The binder, a nanobody, covered a surface of strands and flanking loops on a VOC domain-containing protein from Actinomycetota. The complexes were modelled, and every effect on binding was computed from those models rather than measured.

Target sequence: MPHGDITHLDIPVNDFGKATAFYRDLFGWDIQEYPGFEGYPMWQAPNKVSGGGLADRATSPTKHPVAFVEVDSIDDVLAKATAAGGQIVSEKMPIDATSWLATFQDPDGNVIGLYEGRTDTSEQG

Starting binder sequence: QVQLVESGGGMVQPGGSLRLSCAASGFTFKYYAMSWVRRAPGKGPEWVSTIYKSGGKTSYAESVEGRFTISRDNAKNTLYLQMNSLKPEDTALYYCAKMGGYYEFAYYNYWGQGTQVTVSS

The two are predicted to dock like this:
């Protein structure tokens, strides 16, 4: 994915079944649970590029959707964001062997997510 | 509110063993995959292992495969990490992690105290 693409939207919901039906009916999203992320139904738009997940609203840190931007380097983006008036909310954290997340607040206080994935899996375990 | 409380760390000699535990509350433990993440001194956090909700499927970082075993007891809401053949490079603060929404993962995993493992001769 190109650096800067919004590829994942995390949506807090009260009822996974009702939310799944709602978004399938409105937008035709493909919504499934995947191994390693059970309890977090992930959706994909018909274009197979736009996607995200349905989070449990009861345990979500925010009650609003959070966009995750795919980046080449979370470290570089966080450094630039803080230098430009943003604040780190959650530092870079691995979700598996090849993928990492972080979050920051922009200067207006909006929480923005970052996703970094490996484009070459041959070098790291 | 999600709470994850790690325990079982300590000081051991190289080649030793430790068993870590993570007591979970505030969510339906058996519905979620769980992970261990560690932070070595002066380094960023490193993924260690994930166990799926049934406990029948597991995955490991290459650096620990064959030496560490992740397990869970869904009746006790507890996650475990059996660490054998410990090496100095395993020295780290170990955290358990609830796998769920992306922002939830980053937020809650960062608030735990972790349990310290120190491997030194």
């Amino acid at each position: 994915m190109p650096h800067g693409d919004i590829t994942h939207l995390d949506i807090p919901v009260n009822d996974f079944g009702k939310a799944t039906a709602f978004y399938r009916d409105l937008f035709g999203w493909d919504i499934q649970e995947y191994p390693g992320f059970e309890g977090y139904p992930m959706w994909q738009a018909p274009n197979k590029v736009s996607g995200g997940g349905l989070a449990d609203r009861a345990t979500s840190p925010t009650k609003h959707p959070v966009a995750f931007v795919e980046v080449d380097s979370i470290d570089d983006v966080l450094a630039k964001a803080t230098a430009a008036g943003g604040q780190i909310v959650s530092e870079k954290m691995p979700i598996d062997a090849t993928s990492w997340l972080a979050t920051f607040q922009d200067p207006d206080g909006n929480v923005i997510g970052l996703y970094e994935g490996r484009t070459d899996t041959s070098e790291q375990g | 509110q999600v709470q994850l409380v790690e325990s079982g760390g300590g000081m051991v000699q190289p080649g030793g063993s430790l068993r870590l535990s993570c007591a979970a509350s505030g969510f339906t433990f058996k519905y979620y995959a769980m992970s261990w993440v560690r932070r070595a001194p002066g380094k960023g956090p490193e993924w260690v292992s994930t166990i799926y909700k049934s406990g029948g499927k597991t995955s490991y970082a290459e650096s620990v495969e064959g030496r560490f075993t992740i397990s869970r007891d869904n009746a006790k809401n507890t996650l475990y990490l059996q660490m054998n053949s410990l090496k100095p490079e395993d020295t780290a603060l170990y955290y358990c992690a609830k796998m769920g929404g992306y922002y939830e993962f980053a937020y809650y995993n960062y608030w735990g105290q972790g349990t310290q493992v120190t491997v030194s001769s």

Numbering runs sequentially along each chain, without an antibody scheme. At the start, the binder's CDR3 reached across the strands, while CDR1 and CDR2 met the target loop from Pro35 to Gly39.

## Candidate 1

When Gly26→Ser/Tyr102→Asp/Ala106→Val was applied, predicted binding weakened sharply. Binder Tyr102 had nestled among target His8, Tyr40, Phe68, Ile95, Leu101 and Tyr115, whereas the other two positions only grazed the surface. The variant could not be placed reliably. A short, charged aspartate probably suited that largely hydrophobic pocket poorly, although it was not tested alone.

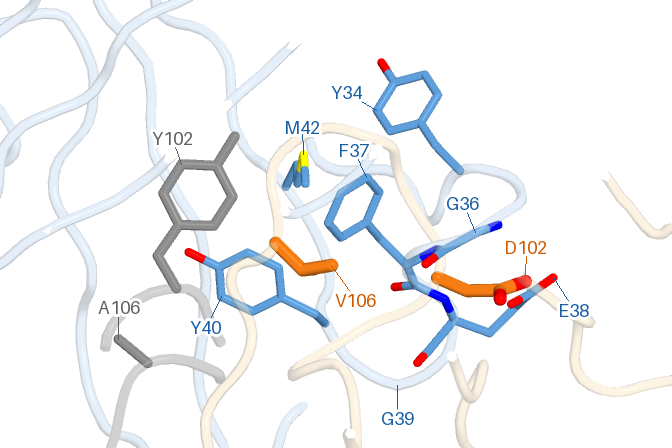
Tyr102→Asp/Ala106→Val overlaid on the earlier pose, with old side chains gray, new ones orange, and target residues, including Phe37 and Tyr40, blue. Only one of the repeated predictions is pictured each time, with dashes for its possible hydrogen bonds; the description keeps to bonds found in a majority of the models.

## Candidate 2

The computed affinity of Gly101→Tyr/Tyr103→Arg/Tyr110→Asp came out far behind the running best. Binder Tyr103 had rested against target Pro61, Thr62, Val66, Phe68, Thr103 and Val111, and binder Tyr110 against target Glu91. No dependable complex emerged. Plausible causes included a charge in that uncharged patch, an acid beside Glu91, and a bulky ring replacing glycine near target Tyr40.

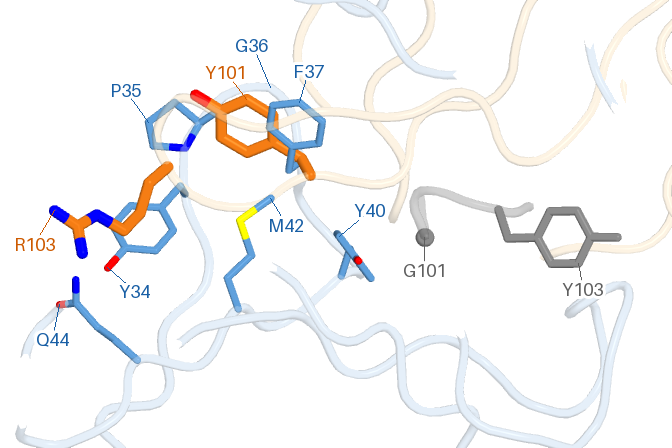
Gly101→Tyr/Tyr103→Arg overlaid on the earlier pose, with target Phe37, Tyr40 and Met42.

## Candidate 3

With Met99→Trp/Phe105→Ile/Asn109→Asp introduced, modelled affinity fell steeply. Binder Met99 had touched target Ile95, Phe105 had covered target Met93 through Ile95, and Asn109 had brushed target Met93. The new binding mode was uncertain, but a rigid tryptophan and a branched isoleucine may have fitted this hydrophobic loop badly.

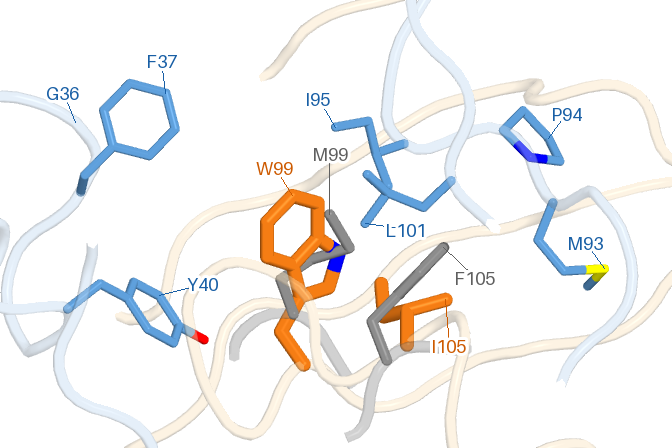
Met99→Trp/Phe105→Ile with target Phe37, Met93, Pro94 and Ile95.

## Candidate 4

Tyr31→Asp/Tyr107→Ile/Tyr108→Arg was predicted to bind more tightly than the running best. Binder Asp31 formed a backbone-to-backbone hydrogen bond with target Gly39, which the tyrosine had only skimmed. Ile107 preserved the packing against target Pro61, suggesting that a ring was unnecessary there. Arg108 gave up a hydrogen bond to the backbone of target Thr59 and found no lasting partner. All three changes were carried forward.

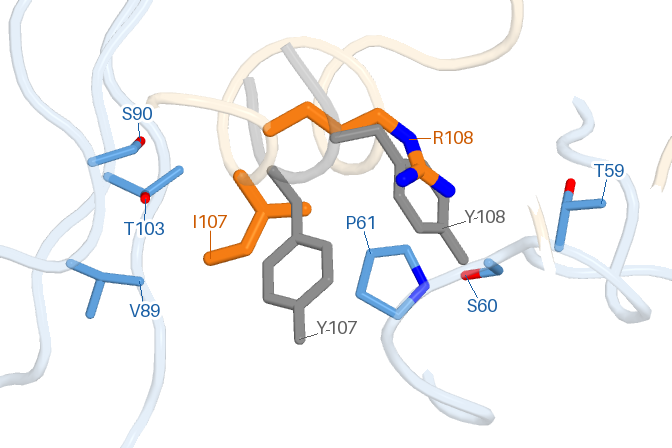
Tyr107→Ile/Tyr108→Arg with target Thr59, Pro61 and Ser90.

## Candidate 5

Modelling suggested that Tyr32→Phe/Ala33→Tyr/Ala106→Leu greatly hindered recognition of the target. Binder Tyr32 had hydrogen-bonded to target Asp56, which a phenylalanine side chain cannot do. Ala33 had sat against target Gly36, and the backbone of Ala106 had bonded to target Ser90. No trustworthy pose resulted, perhaps because larger side chains crowded these close approaches.

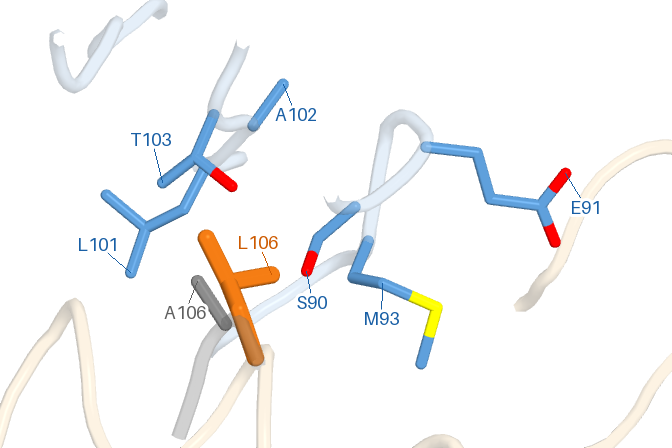
Ala106→Leu with target Ser90, Met93 and Leu101.

## Candidate 6

The prediction for Lys53→Arg/Gly100→Gln/Asn109→Asp was that binding went down heavily. Binder Lys53 had made a salt bridge with target Glu33, Gly100 had lightly touched target Tyr40, and Asn109 had lacked a stable contact. The variant's position was unresolved. Since arginine retains the positive charge, losing the compact, flexible glycine seemed a likelier cause.

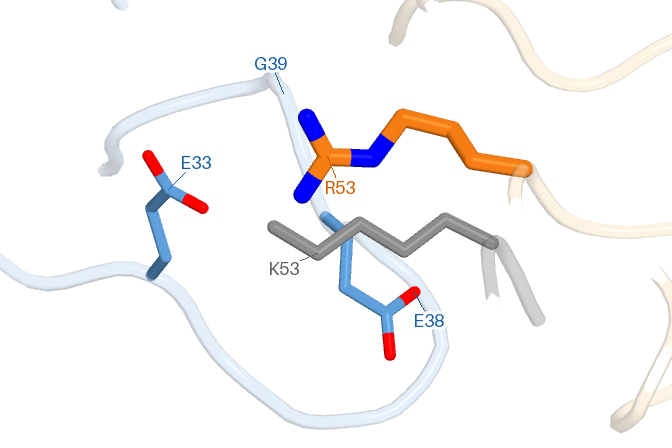
Lys53→Arg with target Glu33, Glu38 and Gly39.

## Candidate 7

When Ser54→Asp/Gly56→Ser was applied, predicted binding strengthened. Neither CDR2 position consistently touched the target before or after, so their own contacts did not explain the gain. Nearby binder Thr50 began to lean on target Gly36, possibly through a small adjustment of the loop. Both changes joined the running best.

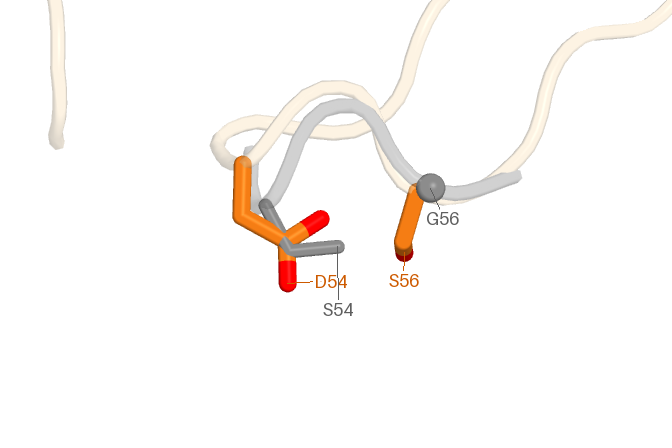
Ser54→Asp/Gly56→Ser, with no target residue near enough to draw.

## Candidate 8

Set against the running best, Phe27→Ser/Tyr110→Leu came out far behind in computed affinity. Binder Tyr110 had by now been bonding to the backbone of target Thr59 and resting on Pro61, and leucine did neither. Phe27 had no regular target contact but may have supported the shape of CDR1. Binder Val2, Val37 and Thr50 also lost their packing, suggesting a wider loosening.

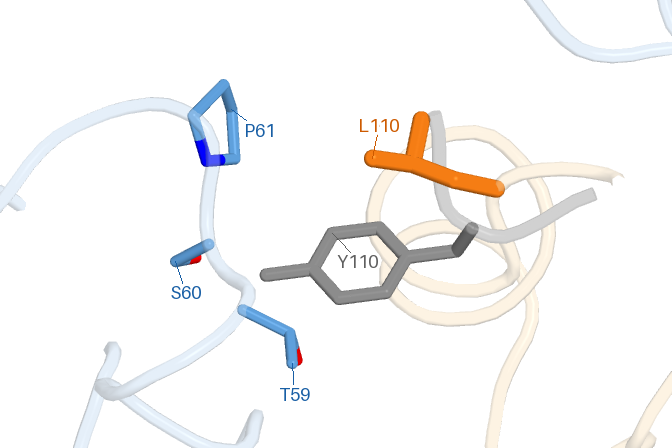
Tyr110→Leu with target Thr59, Ser60 and Pro61.

## Candidate 9

With Ala33→Ser/Tyr52→Ser/Phe105→Leu introduced, modelled affinity rose. Binder Ser33 kept alanine's contacts and added hydrogen bonds to target Glu38 and the backbone of Pro35. Its small hydroxyl appeared well suited to a loop with accessible backbone groups. Ser52 surrendered most of the tyrosine's contact with that loop, while binder Lys53 and Lys57 gained contacts there. Leu105 met target Phe37, whereas phenylalanine had covered Met93 through Ile95. The three changes were kept together.

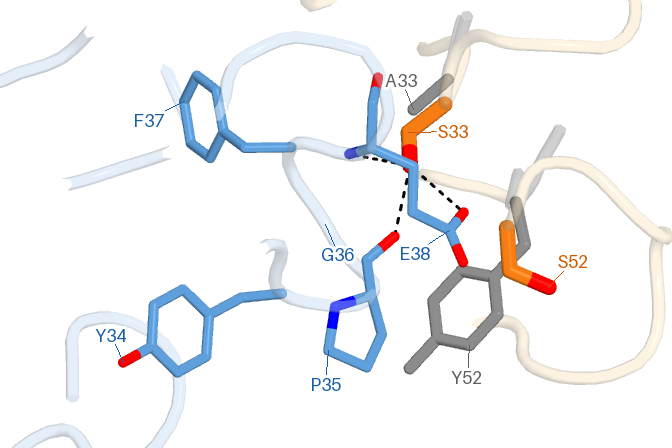
Ala33→Ser/Tyr52→Ser with target Pro35, Gly36, Phe37 and Glu38.

## Candidate 10

Asp31→Asn/Ser33→Gly/Met99→Lys was expected to bind more loosely than the running best. Binder Asn31 retained the backbone bond to target Gly39, and Lys99 stayed against target Phe37 while adding a bond to the backbone of Ile95. Gly33, however, lost serine's hydrogen bonds and most of its packing, which probably outweighed that addition.

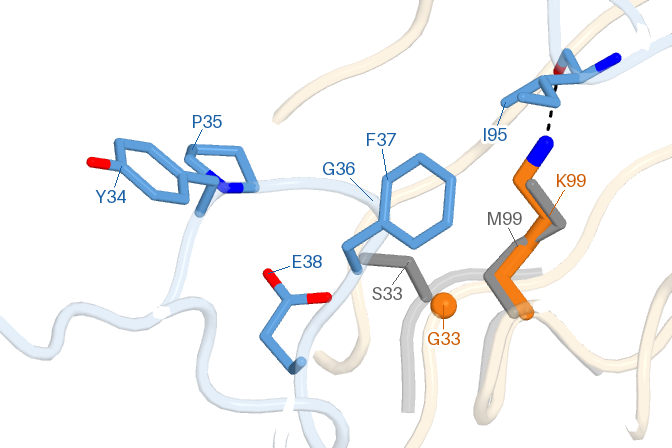
Ser33→Gly/Met99→Lys with target Pro35, Phe37, Glu38 and Ile95.

## Candidate 11

Modelling suggested that Met99→Val/Tyr102→Phe hindered recognition. Binder Val99 still touched target Phe37. Phe102 remained in the pocket but lost contact with that same target residue, and its backbone bond moved from target Tyr40 to Asp10. Binder Leu105 and Lys98 also lost contacts, so even modest changes seemed able to unsettle CDR3.

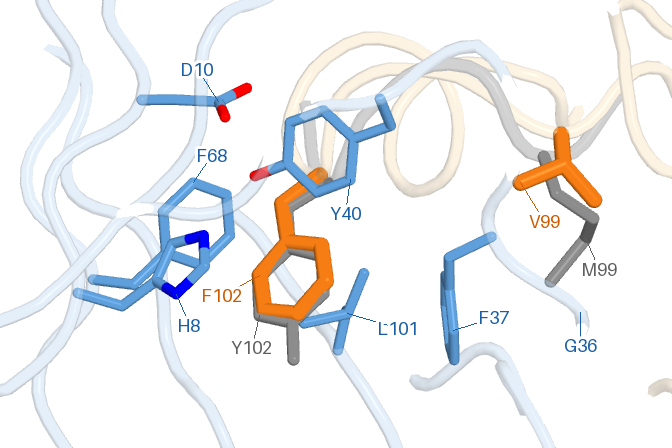
Met99→Val/Tyr102→Phe with target Asp10, Phe37, Tyr40 and Phe68.

## Candidate 12

For Gly100→Pro/Ala106→Gly, computed binding was down by a wide margin. Binder position 100 still only grazed the target, and Gly106 kept the backbone bond to target Ser90. The losses lay elsewhere, including the bonds from binder Asp31 to target Gly39 and from binder Lys98 to target Thr59. Proline restricts a backbone and glycine frees it, so the pair may have reshaped CDR3.

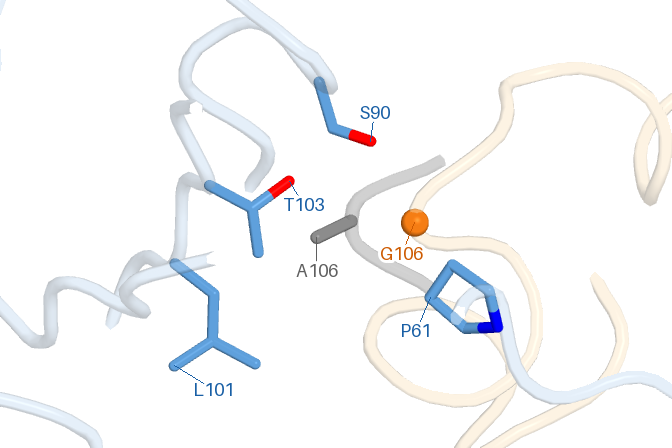
Ala106→Gly with target Pro61, Ser90, Leu101 and Thr103.

## Candidate 13

When Gly26→Asp/Tyr32→Phe/Gly100→Arg was applied, predicted binding weakened greatly. Binder Gly26 had lain near target Thr59, Tyr32 against target Gly39, and Gly100 close to target Gly39, Tyr40 and Ala55. No convincing arrangement was found. Arginine may have been too large for the space at position 100, though the other changes could have contributed.

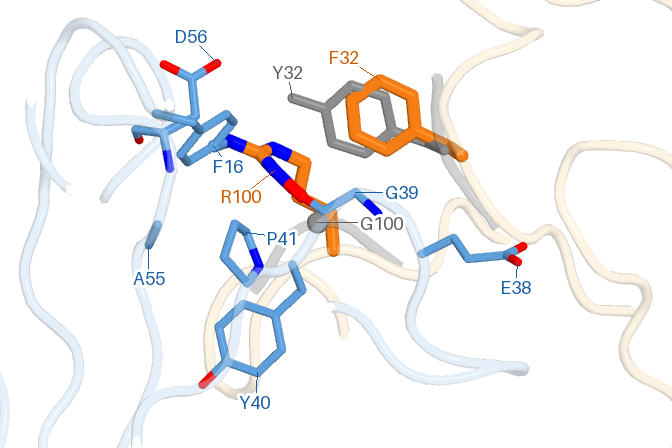
Tyr32→Phe/Gly100→Arg with target Gly39, Tyr40, Ala55 and Asp56.

## Candidate 14

The modelled affinity of Ser52→Tyr/Met99→Leu/Tyr102→Trp trailed far behind the running best. Binder Tyr52 regained its old packing, but Ser33 lost its bonds to the backbone of target Glu38, hinting that the two competed for the loop. Trp102 occupied the pocket without the backbone bond to target Tyr40. Binder positions 33, 99 and 102 all let go of target Phe37.

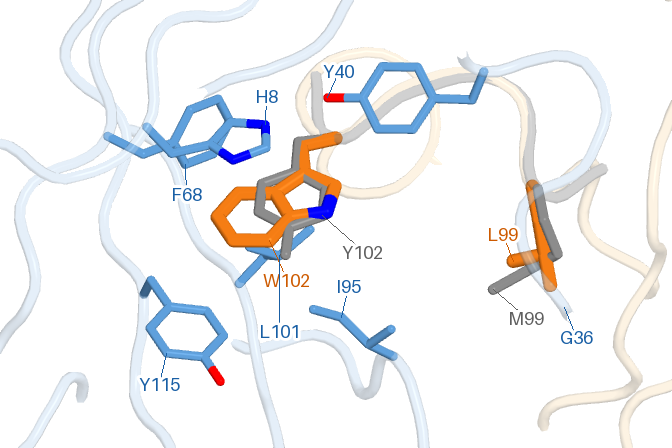
Met99→Leu/Tyr102→Trp with target His8, Tyr40, Phe68 and Tyr115.

## Candidate 15

With Tyr32→His/Met99→Asn/Arg108→Met introduced, predicted affinity fell. The new side chains kept their respective contacts with target Gly39, Phe37 and Met93, and binder Asn99 added hydrogen bonds to the target backbone. Binder Lys98, Leu105 and Tyr110 lost contacts, however. The new bonds may not have repaid those losses and the cost of stripping water from an amide.

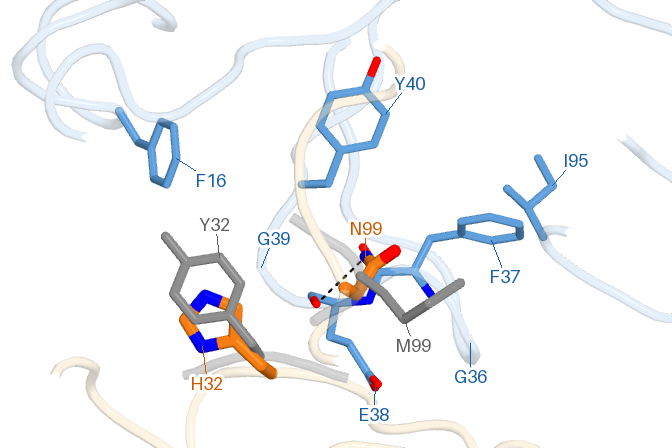
Tyr32→His/Met99→Asn with target Phe37, Glu38 and Gly39.

## Candidate 16

Ser33→Tyr/Glu104→His/Arg108→Met was predicted to bind much more loosely than the running best. Binder Ser33 had fitted closely against target Pro35 through Glu38, while Glu104 had touched target Thr59 and Arg108 target Met93. The complex could not be modelled with confidence. As in candidate 5, tyrosine at position 33 probably lacked room.

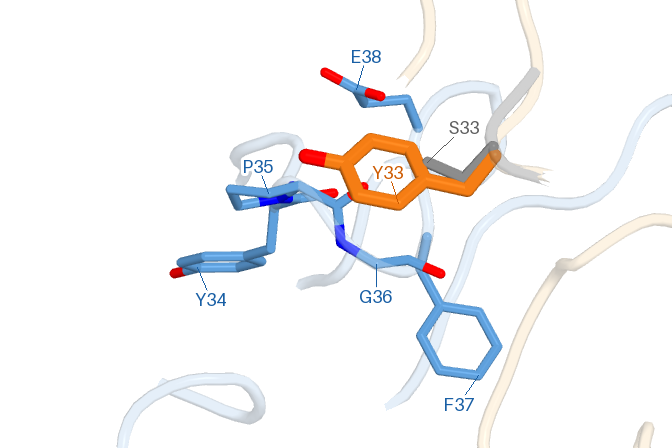
Ser33→Tyr overlaid on the earlier pose, with target Tyr34 through Glu38.

## Candidate 17

Modelling suggested that Tyr32→Phe/Lys98→Thr severely hindered recognition. Binder Phe32 still lay against target Gly39, but Thr98 lost lysine's hydrogen bond to target Thr59, presumably for lack of reach. The binder shifted, separating its Tyr102 from target Phe37 and its Tyr103 from target Thr62. Either change could have prompted the movement.

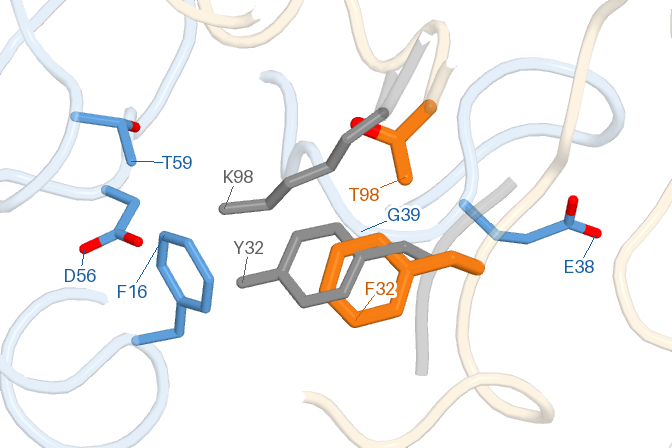
Tyr32→Phe/Lys98→Thr with target Gly39, Asp56 and Thr59.

## The resulting design

Candidate 9 was the best overall, with predicted binding far stronger than at the start. It carried Tyr31→Asp/Ala33→Ser/Tyr52→Ser/Ser54→Asp/Gly56→Ser/Phe105→Leu/Tyr107→Ile/Tyr108→Arg.

Final binder sequence: QVQLVESGGGMVQPGGSLRLSCAASGFTFKDYSMSWVRRAPGKGPEWVSTISKDGSKTSYAESVEGRFTISRDNAKNTLYLQMNSLKPEDTALYYCAKMGGYYELAIRNYWGQGTQVTVSS

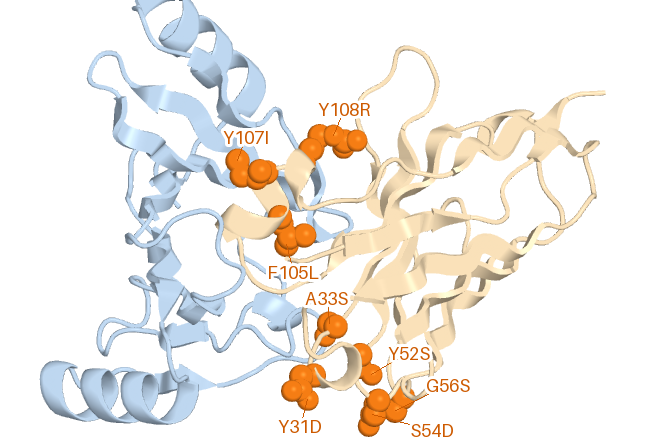
The whole final complex, with the target pale blue, the binder pale orange, and side chains differing from the start as orange spheres.

Because changes always came in groups, preferences at single positions remained inferences. The predictions favored tyrosines at binder positions 102 and 103, filling neighboring hydrophobic patches around target Phe68. Binder Met99 and Leu105 supplied nonpolar contact with target Phe37, Ile107 and Tyr110 covered target Pro61, and the long Lys98 reached target Thr59. Framework Val37, Pro45 and Trp47 lay against target Pro94.

Against the target loop from Pro35 to Gly39, the predictions favored small polar side chains, with binder Ser33 making hydrogen bonds alongside Asp31, a compact Ser52 and a retained Tyr32. They disfavored combinations that put bulk at binder position 33, placed charge at 102 or 103, or replaced Tyr32, Met99, Gly100 or Ala106.